# A minibinder against an Agaricales SOCS box domain-containing protein

The surface this binder covers is a largely helical patch, bordered by strands and by loops bearing charged residues. It belongs to a SOCS box domain-containing protein from Agaricales, and the sequence shown may be a single domain. All structures and binding outcomes here are computational predictions, not measurements.

Target: MENSVHYKFNTELGAKEWEALLPGDGGRIWLSDNGQGKVPYTISMFHQLECLNVIRQSLVAFRHRNPLVPPQSPSRLTHHCMNYLRQMVLCRSDIHLESVRNHIGPRVAVSDVTHECLDWTAVYSAAEQNSNRSSV

Starting binder, 91 residues: NEALLARVIALENMLKFGDLDDEAEARRFFDMGRELIREMERSGVDPEDVRFVRSALRRSRRVLENDSPGEDAAFMELFFLLKSLKSRAAQ

In silico complex, binder last:
């Protein structure tokens, strides 16, 4: 688990870190389909990460806009990204309870929420190996 | 590859930041898409990739013509194709 010193919102290094979240071939996976040639797919995890990065870039662009020019409507791509992320959050339906601490009265131990995570780095490595096989 | 990369970046920026509901911006976008296709062909890009990009551009045009805001999966598919091309062109 990486700490919060990385993936800063609007620094040059942070932007490069965000872009690097997609493996090799832009996050695409090439699979054989019934003995035919390879067919491209996008893994939903990388789709979601790129949607976050699109939204990040839209917010950075908005903050750096010329305030004398009327603000632009968000792009259709940005609308897609918001809608996709909303749907994926609901699809996953994570119902872990997270305590809300009440500091009025005696201090009590609140329920601790532990999340178990899949190893996303294994998925990243497999996707990079897949893209290297596509490159000569 | 400099010419290919420049066209990929330009179209990618229109997807991220442009207002494709504005008629003039949409026209510019599809003009840029045609120029990208020509540059892909001149650069010897895999014909399957040319076909995928051409197909995604056609789908994006239909989404705009049908005035179906929020049905933008075609734009995201095109965006991922552009990221793939950008990655390869930067080699």
């Amino acid at each position: 688990m990486e700490n919060s010193v990385h993936y800063k919102f609007n620094t040059e290094l942070g932007a490069k870190e965000w872009e690097a979240l997609l493996p090799g071939d832009g996050g695409r996976i090439w699979l054989s389909d019934n003995g035919q040639g390879k067919v491209p797919y996008t893994i939903s995890m990388f789709h979601q990460l790129e949607c976050l990065n699109v939204i990040r870039q839209s917010l950075v662009a908005f903050r750096h806009r010329n305030p004398l020019v009327p603000p632009q409507s968000p792009s259709r791509l940005t609308h897609h990204c918001m809608n996709y992320l909303r749907q994926m959050v609901l699809c996953r339906s994570d119902i872990h309870l997270e305590s809300v601490r009440n500091h009025i009265g005696p201090r009590v131990a609140v329920s601790d929420v532990t999340h178990e995570c899949l190893d996303w780095t294994a998925v990243y490595s497999a996707a990079e190996q897949n893209s290297n096989r596509s490159s000569v | 590859n400099e010419a290919l990369l420049a066209r990929v970046i330009a179209l990618e920026n229109m997807l991220k930041f442009g207002d494709l509901d504005d008629e003039a911006e949409a026209r510019r976008f599809f003009d840029m898409g045609r120029e990208l296709i020509r540059e892909m062909e001149r650069s010897g890009v895999d014909p399957e990739d040319v076909r995928f990009v051409r197909s995604a551009l056609r789908r994006s045009r239909r989404v705009l013509e049908n005035d179906s805001p929020g049905e933008d999966a075609a734009f995201m598919e095109l965006f991922f194709l552009l990221k793939s091309l950008k990655s390869r062109a930067a080699q």

Binder helix 4 lies across target His47, Glu50 and Leu77 and reaches the loop carrying target Asp25, while helix 1 meets target Gln57. Every swap is made in the binder, and each variant is built on and compared with the reference, the best design up to that point.

## Helix 4 and the segment before it

Phenylalanine 79 to leucine with serine 84 to aspartate, versus the starting design: the predicted advantage goes to the reference. Both positions lie in helix 4. Leu79 keeps the ring's contact with target Glu50 but loses Val54 and Leu77. Asp84 gains a salt bridge to target Arg28, yet replaces a hydrogen bond to target Asp25 with a probably repulsive pairing of like charges.

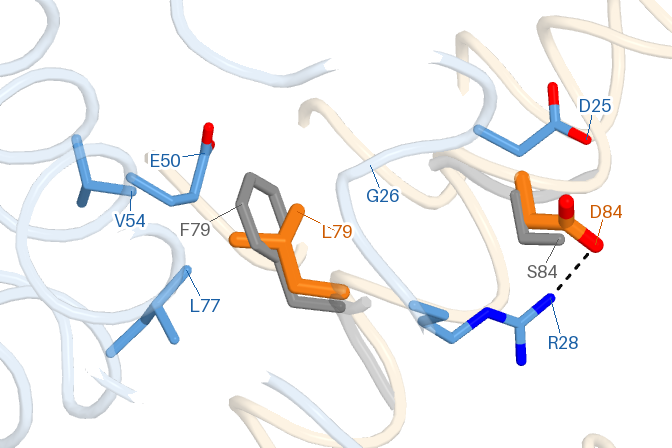
Serine 84 to aspartate and phenylalanine 79 to leucine near target Asp25, Arg28 and Glu50, with old side chains gray, new ones orange and target residues blue. The close-ups each come from a single predicted structure, whose polar contacts are dashed; some don't hold up in repeat predictions, and the text doesn't count them.

The variant carrying aspartate 67 to asparagine and phenylalanine 79 to histidine should bind more avidly than the reference. Loop residue 67 only grazes target Arg76 in either form. His79 preserves the packing against target Glu50, Val54 and Leu77 and adds a hydrogen bond to Glu50, so a polar ring plausibly suits this partly charged site. Both swaps are kept.

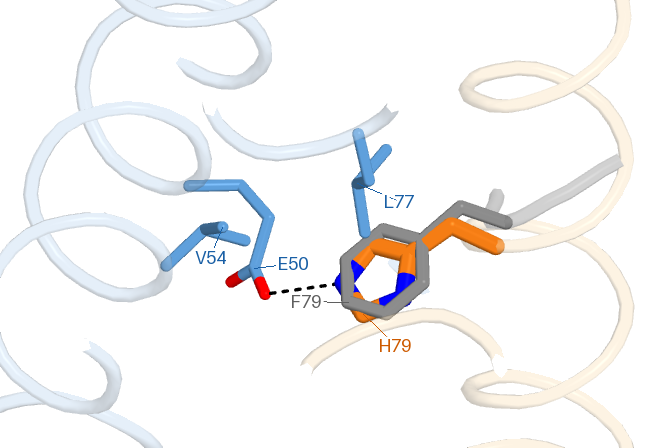
Phenylalanine 79 to histidine, with target Glu50, Val54 and Leu77.

The expected effect on affinity of serine 60 to isoleucine, in helix 3, and glycine 70 to alanine, in the following loop, is beneficial. Neither position touches the target steadily before or after, so direct contacts cannot explain it. Elsewhere, binder Asp49 gains a salt bridge to target Arg28 and Phe75 reaches target Leu77, perhaps through a settling of the fold. This becomes the reference.

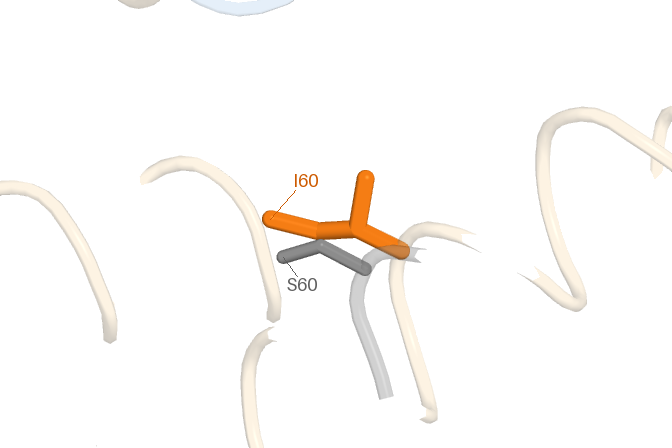
Serine 60 to isoleucine, with no target residue near enough to draw.

## Around target Glu19, Glu50 and Gln57

Given phenylalanine 52 to glutamate and lysine 83 to tyrosine, the model expects diminished binding. In helix 3, Glu52 trades packing on target Pro40 for a salt bridge to Arg28. In helix 4, Tyr83 hydrogen-bonds to the backbone of target Glu19 but gives up lysine's salt bridges to Glu19 and Glu50, probably a poor exchange between two acids.

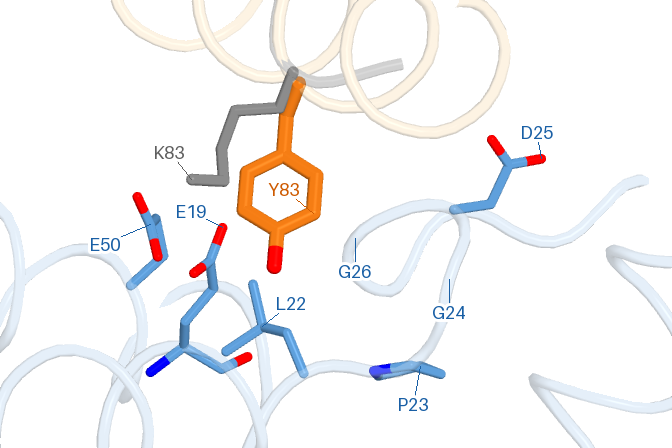
Lysine 83 to tyrosine, with target Glu19, Leu22, Gly26 and Glu50.

Our calculations indicate that lysine 16 to phenylalanine with alanine 73 to glutamate disfavors complex formation. Phe16, in helix 1, adds packing on target Val54 and Leu77 but loses the hydrogen bond to Gln57. Residue 73, in helix 4, only brushes target His80 either way. The added hydrophobic contact may not repay the lost polar one.

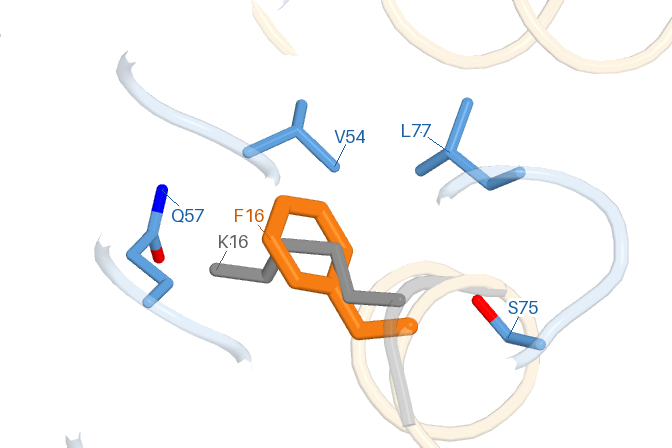
Lysine 16 to phenylalanine, with target Val54, Gln57 and Leu77.

Histidine 79 to valine with lysine 83 to glutamate is predicted to weaken binding. The small Val79 neither reaches target Val54 nor hydrogen-bonds to Glu50. Glu83 forfeits both salt bridges and sets a negative charge beside that same glutamate. Either change could account for the decline.

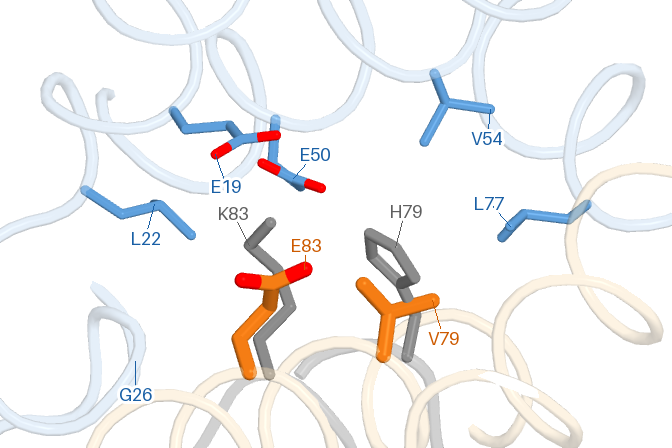
Lysine 83 to glutamate and histidine 79 to valine, with target Glu19, Glu50 and Val54.

Valine 63 to glutamine with lysine 83 to arginine, against the reference, is a computed tie. Residue 63, in helix 3, stays at the fringe of target Arg76. Arg83 retains the bridges to target Glu19 and Glu50 and adds a hydrogen bond to the Gly26 backbone, suggesting that either positive side chain serves. The reference stands.

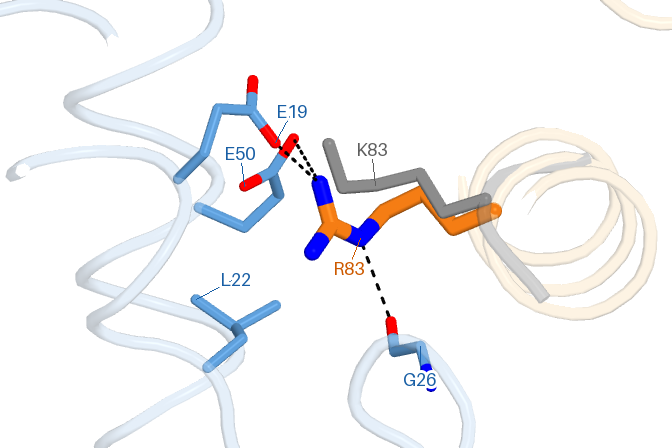
Lysine 83 to arginine, with target Glu19, Gly26 and Glu50.

## The centre and rim of the site

The variant with methionine 76 to glutamate and phenylalanine 80 to aspartate should bind far less avidly. In the reference, Met76 nestles among target His47, Glu50, Cys51, Leu77, His80 and Cys81, while Phe80 rests on Leu22, Thr42, His47 and Glu50. The variant cannot be placed reliably on the target, so its contacts are unknown. Burying two acids beside target Glu50 would presumably be costly.

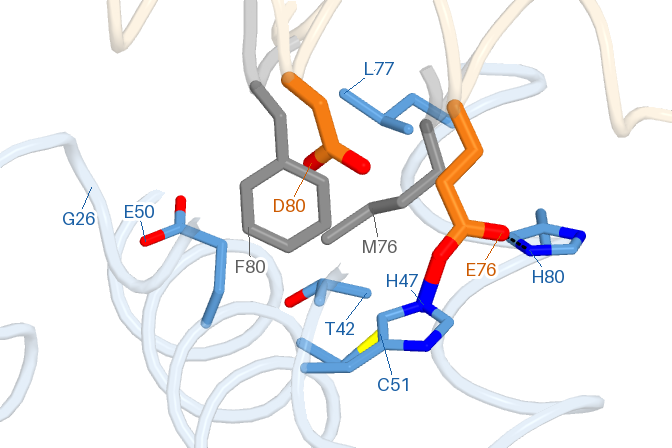
Methionine 76 to glutamate and phenylalanine 80 to aspartate, with target His47, Glu50 and Leu77.

No appreciable effect on affinity is expected from phenylalanine 75 to tyrosine with arginine 88 to serine, both in helix 4. Tyr75 still lies against target Arg76 and Leu77 and adds a hydrogen bond to Arg76, while Ser88 drops the salt bridge to target Asp25. The changes may cancel, or both may matter little. Neither is kept.

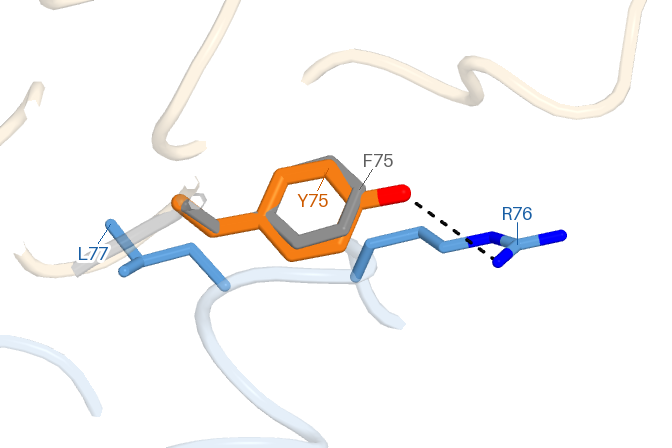
Phenylalanine 75 to tyrosine, with target Arg76 and Leu77.

Given phenylalanine 17 to serine and phenylalanine 80 to arginine, the model expects greatly diminished binding. Ser17, in helix 1, loses the ring's packing on target Gln57 and Ala61. Arg80 forms a salt bridge to target Glu50 and a hydrogen bond to His47 but leaves Leu22. These polar links apparently cannot replace two aromatic rings.

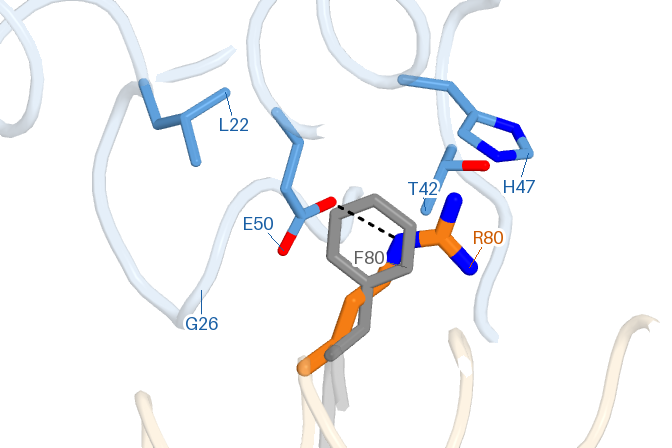
Phenylalanine 80 to arginine, with target Leu22, Thr42, His47 and Glu50.

Our calculations indicate that glutamate 25 to glutamine with arginine 88 to lysine favors complex formation. Binder Gln25, in helix 2, keeps the hydrogen bond to target Gln72. Lys88 keeps the bridge to target Asp25, although it sits near the like-charged Arg28. These contacts do not explain the gain, and both swaps enter the reference.

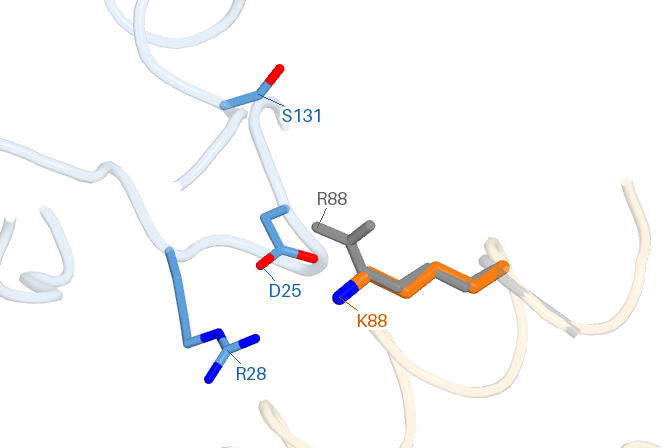
Arginine 88 to lysine, with target Asp25 and Arg28.

## Helix 4 and its flanking contacts

Phenylalanine 52 to asparagine with lysine 83 to serine is predicted to weaken binding sharply. Neither new residue holds a steady contact, so the packing on target Pro40 and the bridges to Glu19 and Glu50 disappear together. Binder Asp46 and Asp49 also lose their bridges to target Arg133 and Arg28, suggesting that the whole flank loosens.

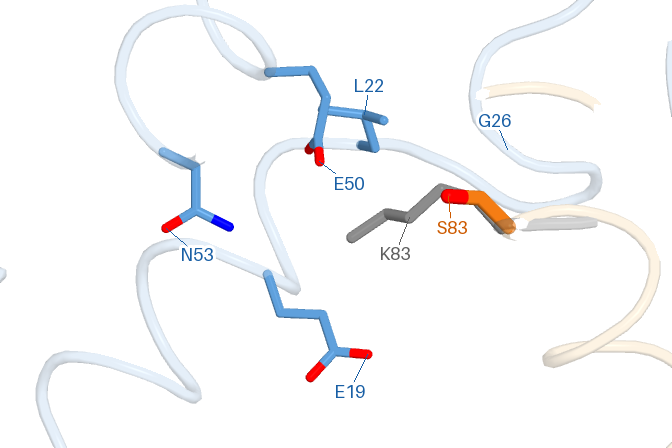
Lysine 83 to serine, with target Glu19, Leu22 and Glu50.

For glutamate 48 to tyrosine with lysine 83 to phenylalanine, the reference holds a large predicted advantage. Tyr48, in helix 3, loses touch with target Arg133. Phe83 packs on target Leu22 and Gly26 as lysine does, but cannot pair with the glutamates. Although other salt bridges are lost too, this again suggests that bulk cannot replace charge at position 83.

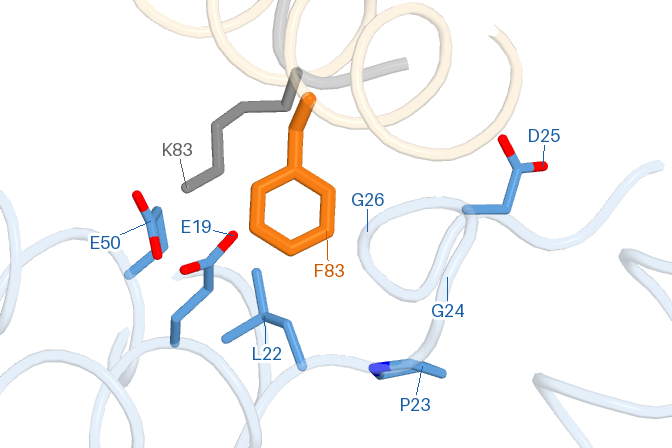
Lysine 83 to phenylalanine, with target Glu19, Leu22, Gly26 and Glu50.

The variant combining serine 68 to aspartate and serine 84 to aspartate should bind less avidly. Loop residue 68 makes no lasting target contact in either form. Asp84 loses serine's hydrogen bonds to target Asp25 and Arg28 and again confronts Asp25, this time without a compensating bridge. Repulsion is a likely factor in both Asp84 variants.

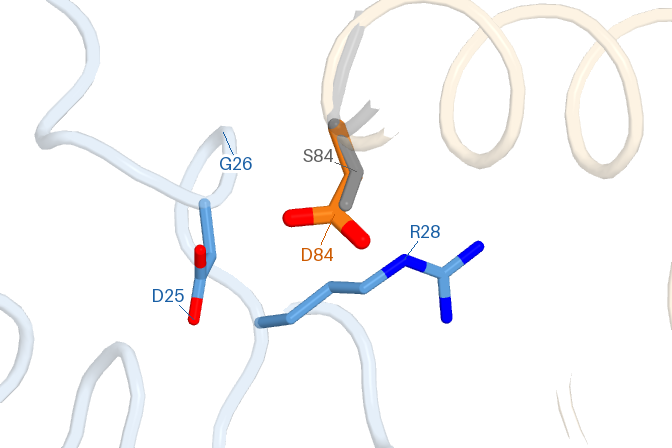
Serine 84 to aspartate, with target Asp25, Gly26 and Arg28.

The expected effect on affinity of lysine 16 to arginine with histidine 79 to phenylalanine is strongly detrimental. Arg16 gains a salt bridge to target Glu19 but loses the hydrogen bond to Gln57. Phe79 packs as histidine does, without the hydrogen bond to target Glu50. Both lost bonds may matter, though their shares cannot be separated.

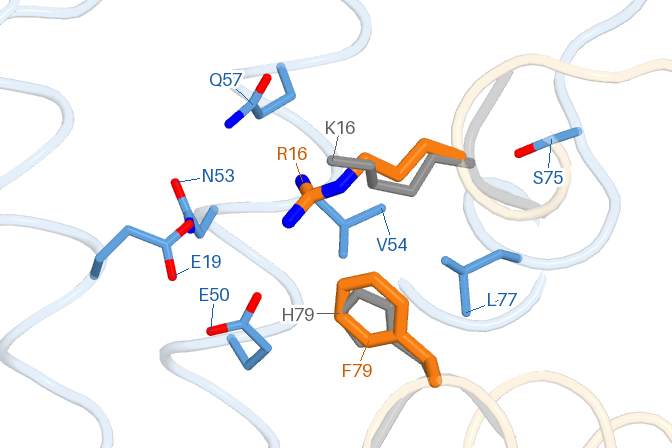
Lysine 16 to arginine and histidine 79 to phenylalanine, with target Glu19, Glu50 and Gln57.

Given methionine 76 to isoleucine and phenylalanine 80 to tyrosine, the model expects diminished binding. The shorter, branched Ile76 loses target Glu50, Cys51 and Cys81, while Tyr80 gains Gly27 but leaves Glu50. Even conservative swaps seem to disturb the fit here, so the reference is retained.

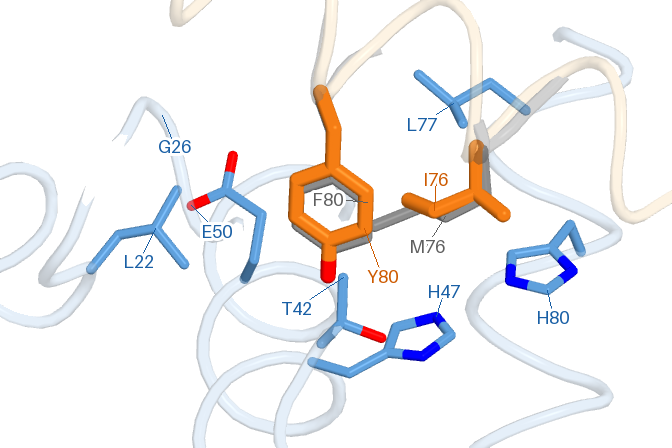
Phenylalanine 80 to tyrosine and methionine 76 to isoleucine, with target His47, Glu50 and Leu77.

## The interface as a whole

The best design carries Gln25, Ile60, Asn67, Ala70, His79 and Lys88. It is predicted to bind far better than the starting design, with a confidently modelled interface.

Final binder: NEALLARVIALENMLKFGDLDDEAQARRFFDMGRELIREMERSGVDPEDVRFVRSALRRIRRVLENNSPAEDAAFMELHFLLKSLKSKAAQ

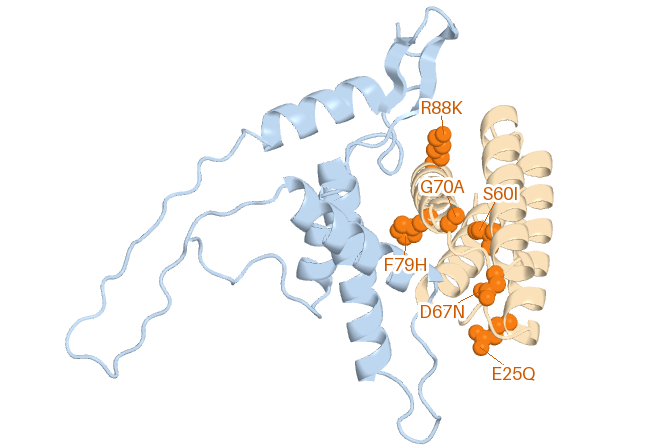
The final complex, with the target pale blue, the binder pale orange and side chains that differ from the start as orange spheres.

Because the swaps come in pairs, preferences at single positions remain inferences. The predictions favor a binder anchored by helix 4, with a long, flexible hydrophobe at 76 reaching target Cys51 and Cys81, and phenylalanine at 80 against target Leu22 and His47. Around target Glu50 they favor a hydrogen-bonding ring at 79 and lysine or arginine at 83, which also pairs with Glu19. Position 84 is best small, polar and neutral beside target Asp25.

On the flanks, the predictions favor Lys16 bonded to target Gln57, with Phe17 and Phe52 covering target Ala61 and Pro40. Positions 75 and 88 appear more tolerant. The changes to avoid are charges at 76 or 80, acids at 83 or 84, loss of the positive charge at 83, and new contacts gained at the expense of the hydrogen bonds to target Glu50 and Gln57.